# Nanobody edits against Sphingomonas YjbR

The target was the YjbR protein from Sphingomonas, possibly a single domain of it.

Target sequence: MSLNWDAVIAFGLTLPDVEFSSHYGAPALKTNGRAFLSPSREAGSFCLHIGKDMVEMLMETDPDTYWQTPHYVGWAGLLVRYDTPDPERVLATIRHARDWAASQPKPRPRTRKA

The site centred on a helix near the target's N-terminus, with the adjoining loop and a nearby strand. The binder was a nanobody, numbered here sequentially along its chain.

Starting nanobody: EVQLVESGGGLVQAGGSLRLSCAASGSLSDSILLRWYRQAPGKQRELVASITNIGYTEYVDSVKGRFTISRDNAENTLYLQMNSLKPEDTAVYYCWDFRLRGGRREYWGQGTQVTVSS

All structures and outcomes were computed, and none was confirmed by experiment. Each mutant was made from the best design so far, the incumbent, and compared with it.

## F98N

The binder was modified through F98N, and its predicted affinity fell sharply. In CDR3, Phe98 had rested against the target's Leu13 and Phe20, whereas the mutant could not be placed reliably. A small polar amide was probably a poor substitute for an aromatic ring on this hydrophobic patch.

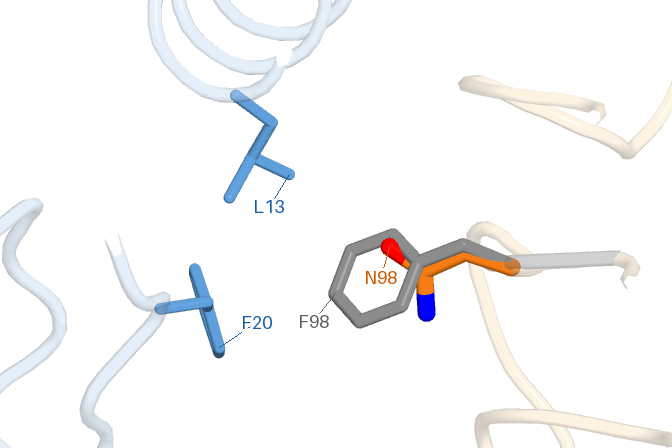
F98N is overlaid on the earlier pose near target Leu13 and Phe20, with the old side chain gray, the new one orange and target residues blue. In every panel, a dashed line is a polar contact in that particular model; some don't hold up in repeat predictions, and the text doesn't count them.

## Y56T + R105V

Y56T + R105V made the binder stick much less tightly in the prediction. Tyr56 in CDR2 had lain against the target's Phe11 and Thr14 and hydrogen-bonded to its Arg95, while Arg105 in CDR3 had leaned on target Phe20. No dependable binding mode emerged. Both replacements were short and branched, so lost reach was a plausible cause at either position.

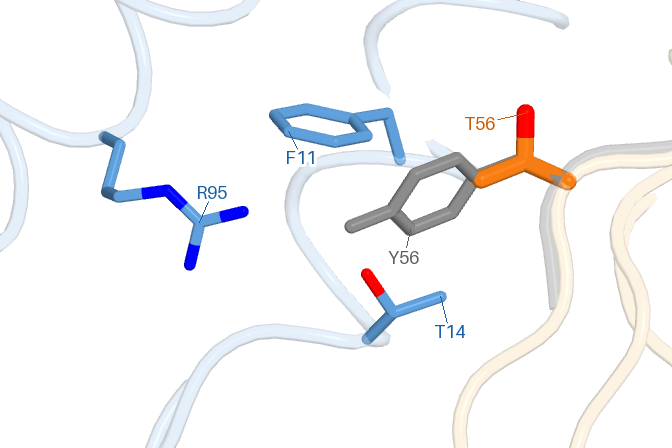
Y56T is overlaid on the earlier pose near target Phe11, Thr14 and Arg95.

## L33R + R105K

With L33R + R105K, the complex was expected to form far less readily. Leu33 in CDR1 had touched the target's Leu13, and the mutant's placement was uncertain. Arginine may have brought charge into a nonpolar contact, while lysine at 105 lacked the flat guanidinium group that can lie against a ring such as target Phe20. The effects were not separated.

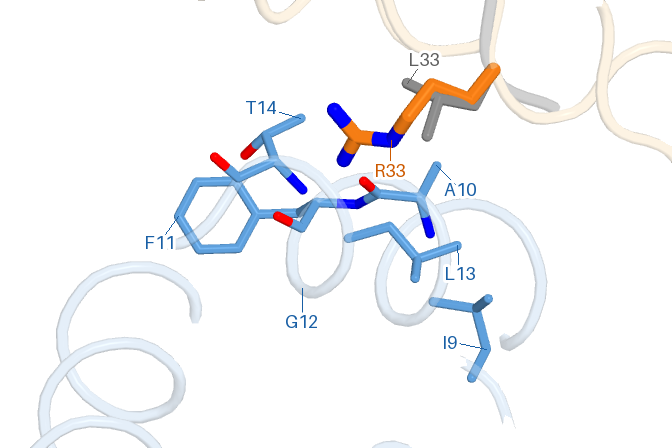
L33R is overlaid on the earlier pose beside target Ile9 through Thr14.

## S50D

S50D raised the binder's predicted affinity. Ser50 in CDR2 had only grazed the target's Thr14, whereas Asp50 settled against it. The longer side chain may have closed a small gap beside this partly polar residue, although no hydrogen bond was identified. S50D was carried forward into a new incumbent.

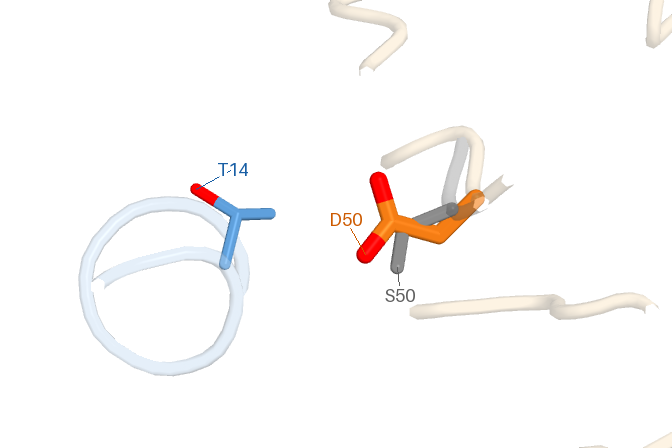
S50D is shown with target Thr14.

## T52L + Y56N

Put simply, T52L + Y56N loosened modelled binding. In CDR2, Thr52 had touched the target's Ala10, and Leu52 extended this to Phe11 and Thr14. However, Tyr56 had rested on target Phe11, and Asn56 found no lasting partner. Losing the ring may have outweighed the added contact, though neither edit was tested alone.

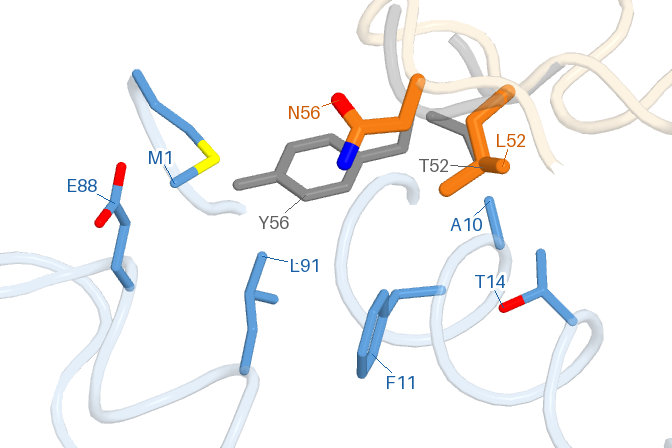
T52L + Y56N is shown with target Met1, Ala10, Phe11, Thr14, Glu88 and Leu91.

## N53S + R101S

Once the binder underwent N53S + R101S, its complex was predicted to form much less readily. Asn53 in CDR2 had merely brushed the target's Asp6, Ala7 and Ala10, but Arg101 in CDR3 had formed a salt bridge with Asp6. The mutant had no reliable placement. Serine could not supply that charge pairing, a likely contributor, although N53S could also have mattered.

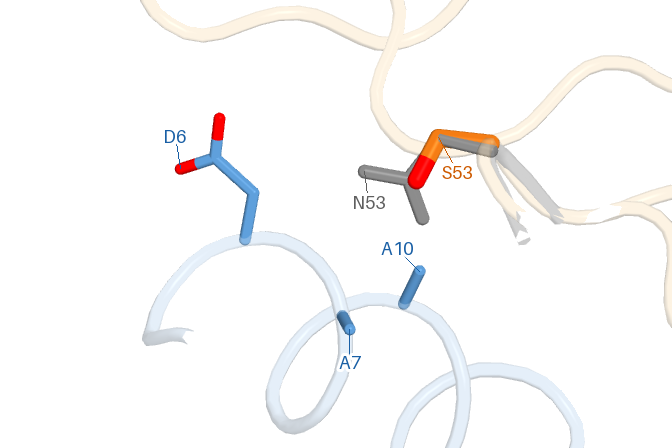
N53S is overlaid on the earlier pose near target Asp6, Ala7 and Ala10.

## T52I + E58N

Through T52I + E58N, the binder gained predicted affinity. Ile52 kept threonine's contact with the target's Ala10 and added Phe11, which the binder's Tyr56 left. Position 58, also in CDR2, only skimmed target Thr14 before and after. Replacing a hydroxyl with nonpolar bulk plausibly suited the helix face, but removing the glutamate's charge may also have helped. Both edits joined S50D in the new incumbent.

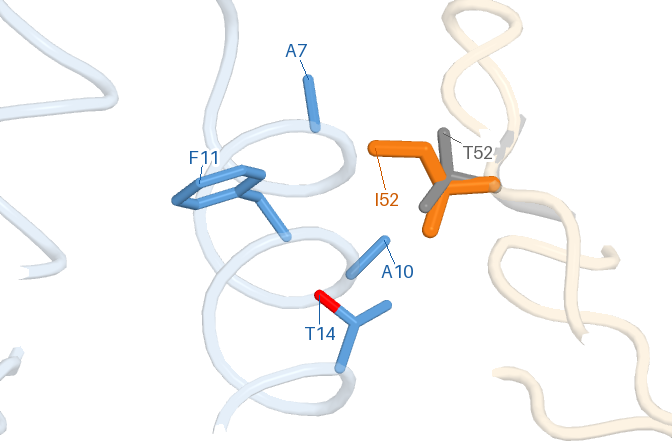
T52I is shown with target Ala7, Ala10, Phe11 and Thr14.

## L33S + D50N

L33S + D50N left the binder sticking far less tightly in the model. Ser33 lost leucine's hold on the target's Leu13, while Asn50 only grazed Thr14, as Asp50 now did in the incumbent. The binder's Ile52 gained target Thr14, and its Tyr56 shifted from target Met1 to Phe11. The lost hydrophobic contact offered one explanation, and the lost charge at 50 another.

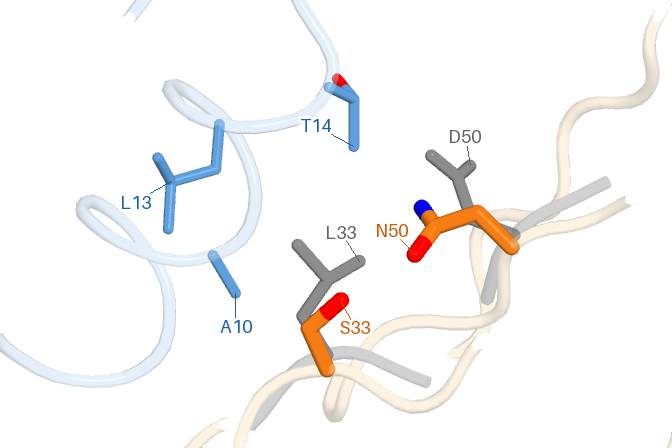
L33S + D50N is shown with target Ala10, Leu13 and Thr14.

## I32M + R35M

After I32M + R35M, the complex was expected to form much less readily. In CDR1, Ile32 had sat against the target's Asp6, Ile9 and Ala10, and Arg35 had hydrogen-bonded to the backbone of its Leu13. The mutant bound in a different pose, with Met32 on target Asp53, Met54 and Met57, and Met35 just reaching target Arg89. Methionine lacks both isoleucine's compact branching and arginine's hydrogen-bond donors, so either edit could have unseated the binder.

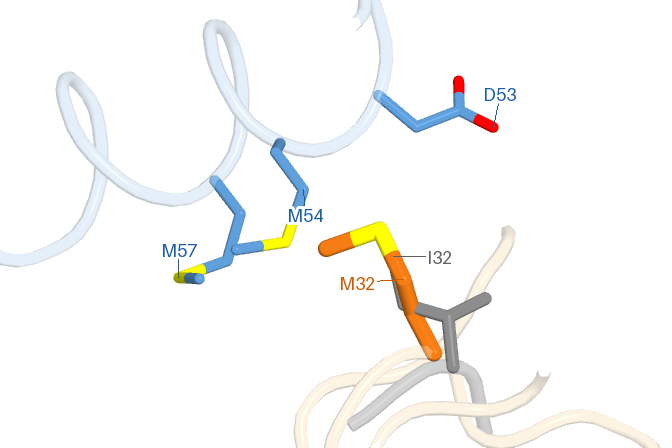
I32M is shown with target Asp53, Met54 and Met57, the old binder being laid onto the new pose.

## N53R

The binder was modified through N53R, and its predicted affinity held about steady. Where Asn53 had made only glancing contacts, Arg53 formed a salt bridge with the target's Asp6. The binder's Asp50 and Tyr56 gained target Thr14 and Phe11, respectively, while its Ile54 lost target Ala7. Asp6 already had a partner in the binder's Arg101, so another may have added little. The edit was not kept.

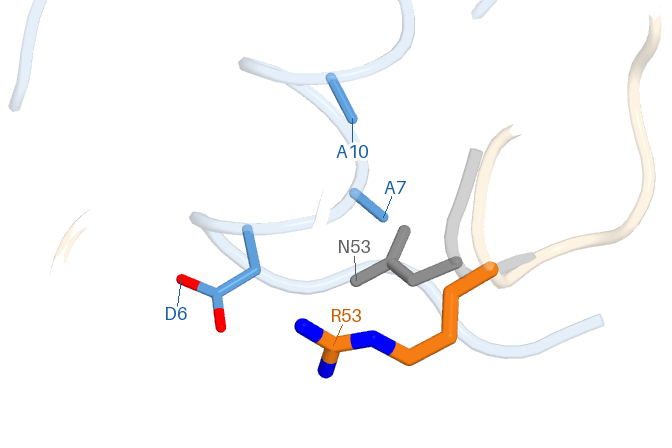
N53R is shown with target Asp6, Ala7 and Ala10.

## I32H + R35F

I32H + R35F made modelled binding much looser, and no trustworthy pose was obtained. Histidine put a polar ring where Ile32 had met the target's Asp6, Ile9 and Ala10. Phenylalanine could not reproduce Arg35's hydrogen bond to the backbone of target Leu13. Again, the two positions could not be judged separately.

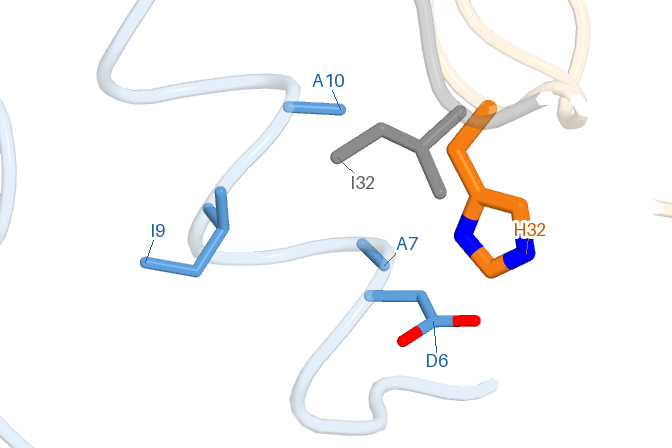
I32H is overlaid on the earlier pose near target Asp6, Ala7, Ile9 and Ala10.

## L100F

With L100F, the complex was predicted to form far less readily. Leu100 in CDR3 had nestled against the target's Asp6, Ile9 and Phe20, and Phe100 retained Ile9 and Phe20 but lost Asp6. This modest change did not fully explain so large a drop, but it suggested that shape mattered here as well as hydrophobicity.

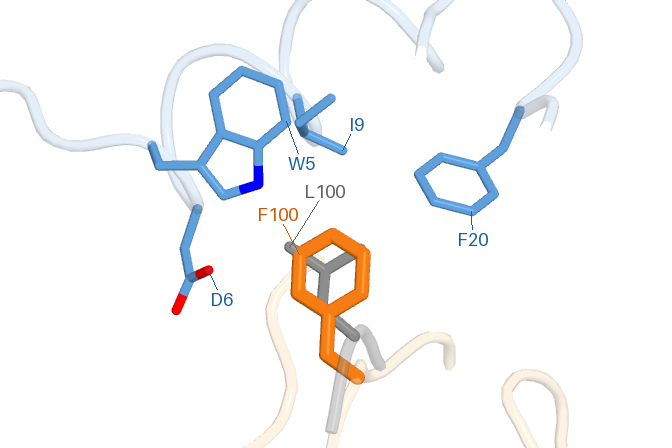
L100F is shown with target Trp5, Asp6, Ile9 and Phe20.

## I52P + F98Y

I52P + F98Y sharply lowered predicted affinity, and the binder's position became uncertain. Proline may have distorted CDR2 where Ile52 had covered the target's Ala10 and Phe11. Tyrosine kept the ring at 98 but added a hydroxyl near the nonpolar target residues Leu13 and Phe20. Either edit could have been responsible.

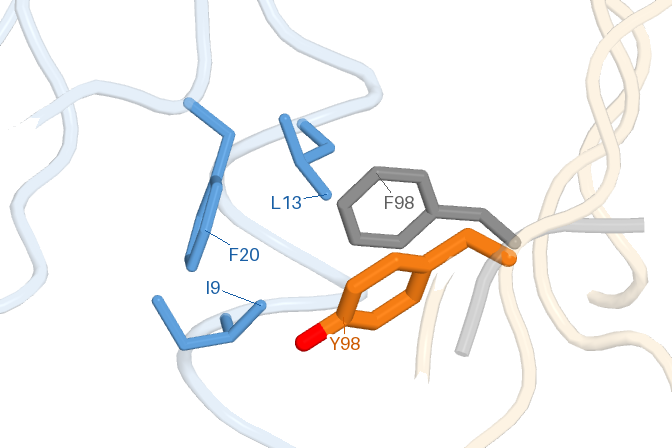
F98Y is shown with target Ile9, Leu13 and Phe20.

## R101I + R105K

Put simply, R101I + R105K made the binder stick much less tightly in the prediction. The salt bridge from Arg101 to target Asp6 and the contact from Arg105 to target Phe20 both disappeared, and neither replacement engaged the target consistently. The binder's Leu100 also lost Asp6, while its Arg104 reached Phe20. CDR3 appeared to have rearranged without making up the losses.

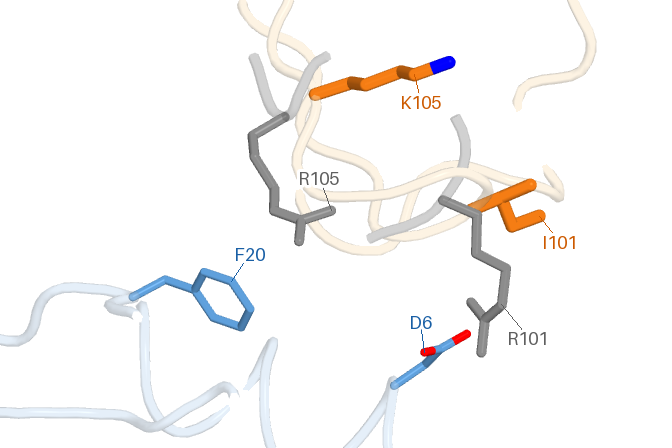
R101I + R105K is shown with target Asp6 and Phe20.

## F98I

When the binder underwent F98I, its complex was expected to form far less readily. Ile98 only brushed the target's Leu13 and missed Phe20. The binder's Leu100 and Arg101 both lost target Asp6, and its Arg104 replaced Arg105 against Phe20. Together with F98N, this suggested that the large ring both filled the hydrophobic patch and positioned the rest of CDR3.

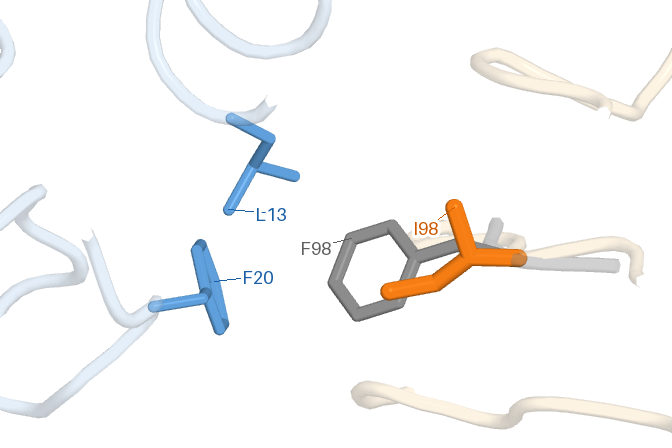
F98I is shown with target Leu13 and Phe20.

## L100P + R105S

Through L100P + R105S, the binder's predicted affinity fell steeply. Pro100 kept leucine's contact with the target's Phe20 but lost Asp6 and Ile9, and Ser105 scarcely reached Phe20, on which arginine had rested. Both shorter side chains seemed to leave the site less covered, and proline may also have constrained the loop.

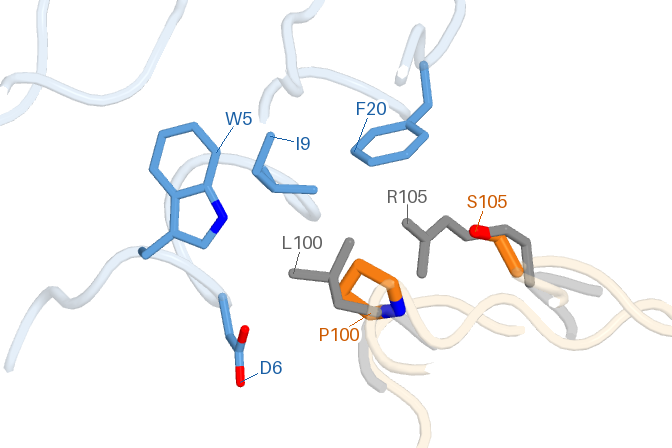
L100P + R105S is shown with target Trp5, Asp6, Ile9 and Phe20.

## R101N

R101N loosened modelled binding. Asn101, shorter and neutral, lost the salt bridge to the target's Asp6 and made no persistent contact instead. This single edit supported a role for a long, positive side chain here. The decline was plain, though smaller than in the paired mutants that removed Arg101.

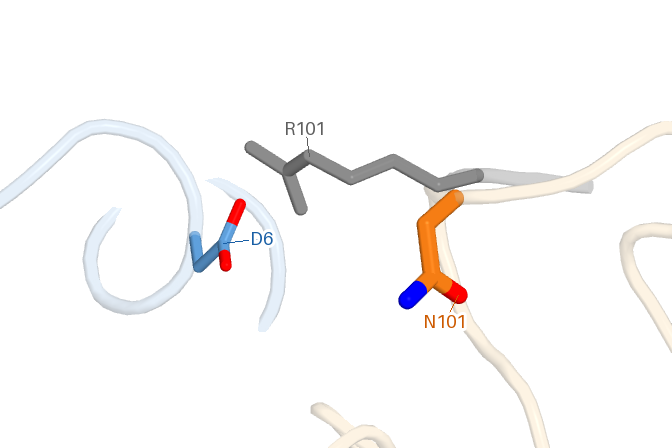
R101N is shown with target Asp6.

## L33F

With L33F, the complex was predicted to form much less readily. Leu33 had met the target's Leu13, but the mutant could not be positioned with confidence. Since phenylalanine is also hydrophobic, its rigid bulk may have crowded the helix. Together with the arginine and serine mutants, this pointed to a need for a medium-sized nonpolar side chain.

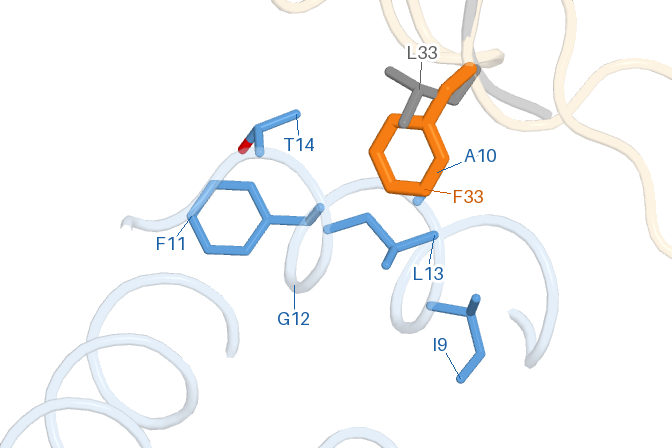
L33F is overlaid on the earlier pose beside target Ile9 through Thr14.

## The final design

The best design carried S50D + T52I + E58N. It was predicted to bind far better than the starting nanobody, with moderate confidence in the modelled interface.

Final nanobody: EVQLVESGGGLVQAGGSLRLSCAASGSLSDSILLRWYRQAPGKQRELVADIINIGYTNYVDSVKGRFTISRDNAENTLYLQMNSLKPEDTAVYYCWDFRLRGGRREYWGQGTQVTVSS

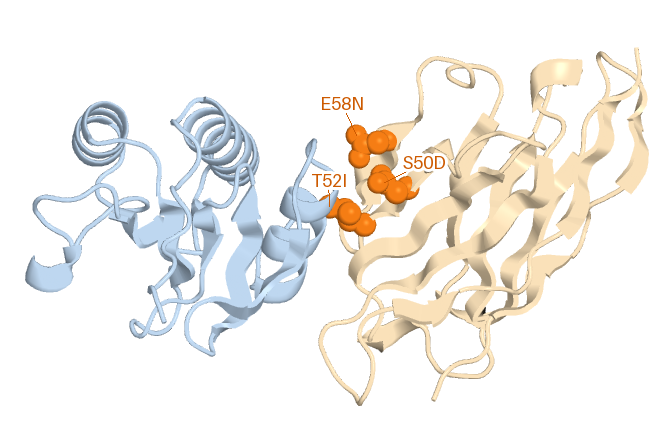
The final complex is shown with the target pale blue, the binder pale orange and side chains that differ from the start as orange spheres.

## What the predictions favored

The predictions favored closely fitted hydrophobic side chains over the target's Ile9, Ala10, Leu13 and Phe20. Single edits supported the binder's Leu33, Phe98 and Leu100, along with a positive Arg101 opposite target Asp6. Evidence from paired edits alone favored keeping compact Ile32, Arg35 as a donor to the target backbone, aromatic Tyr56, and Arg105 against target Phe20.

The gains came in CDR2, from aspartate at 50 near target Thr14 and from nonpolar Ile52, over target Ala10 and Phe11, combined with neutral Asn58. In the final model, the binder's Ile54 covered target Met1 and Ala7, while its Tyr56 lay against target Met1 and Leu91 and hydrogen-bonded to Glu88.

The predictions argued against aromatic enlargement at 33 or 100, smaller side chains at 98, and removal of the charge at 101. An extra salt bridge to target Asp6 from position 53 brought no clear benefit.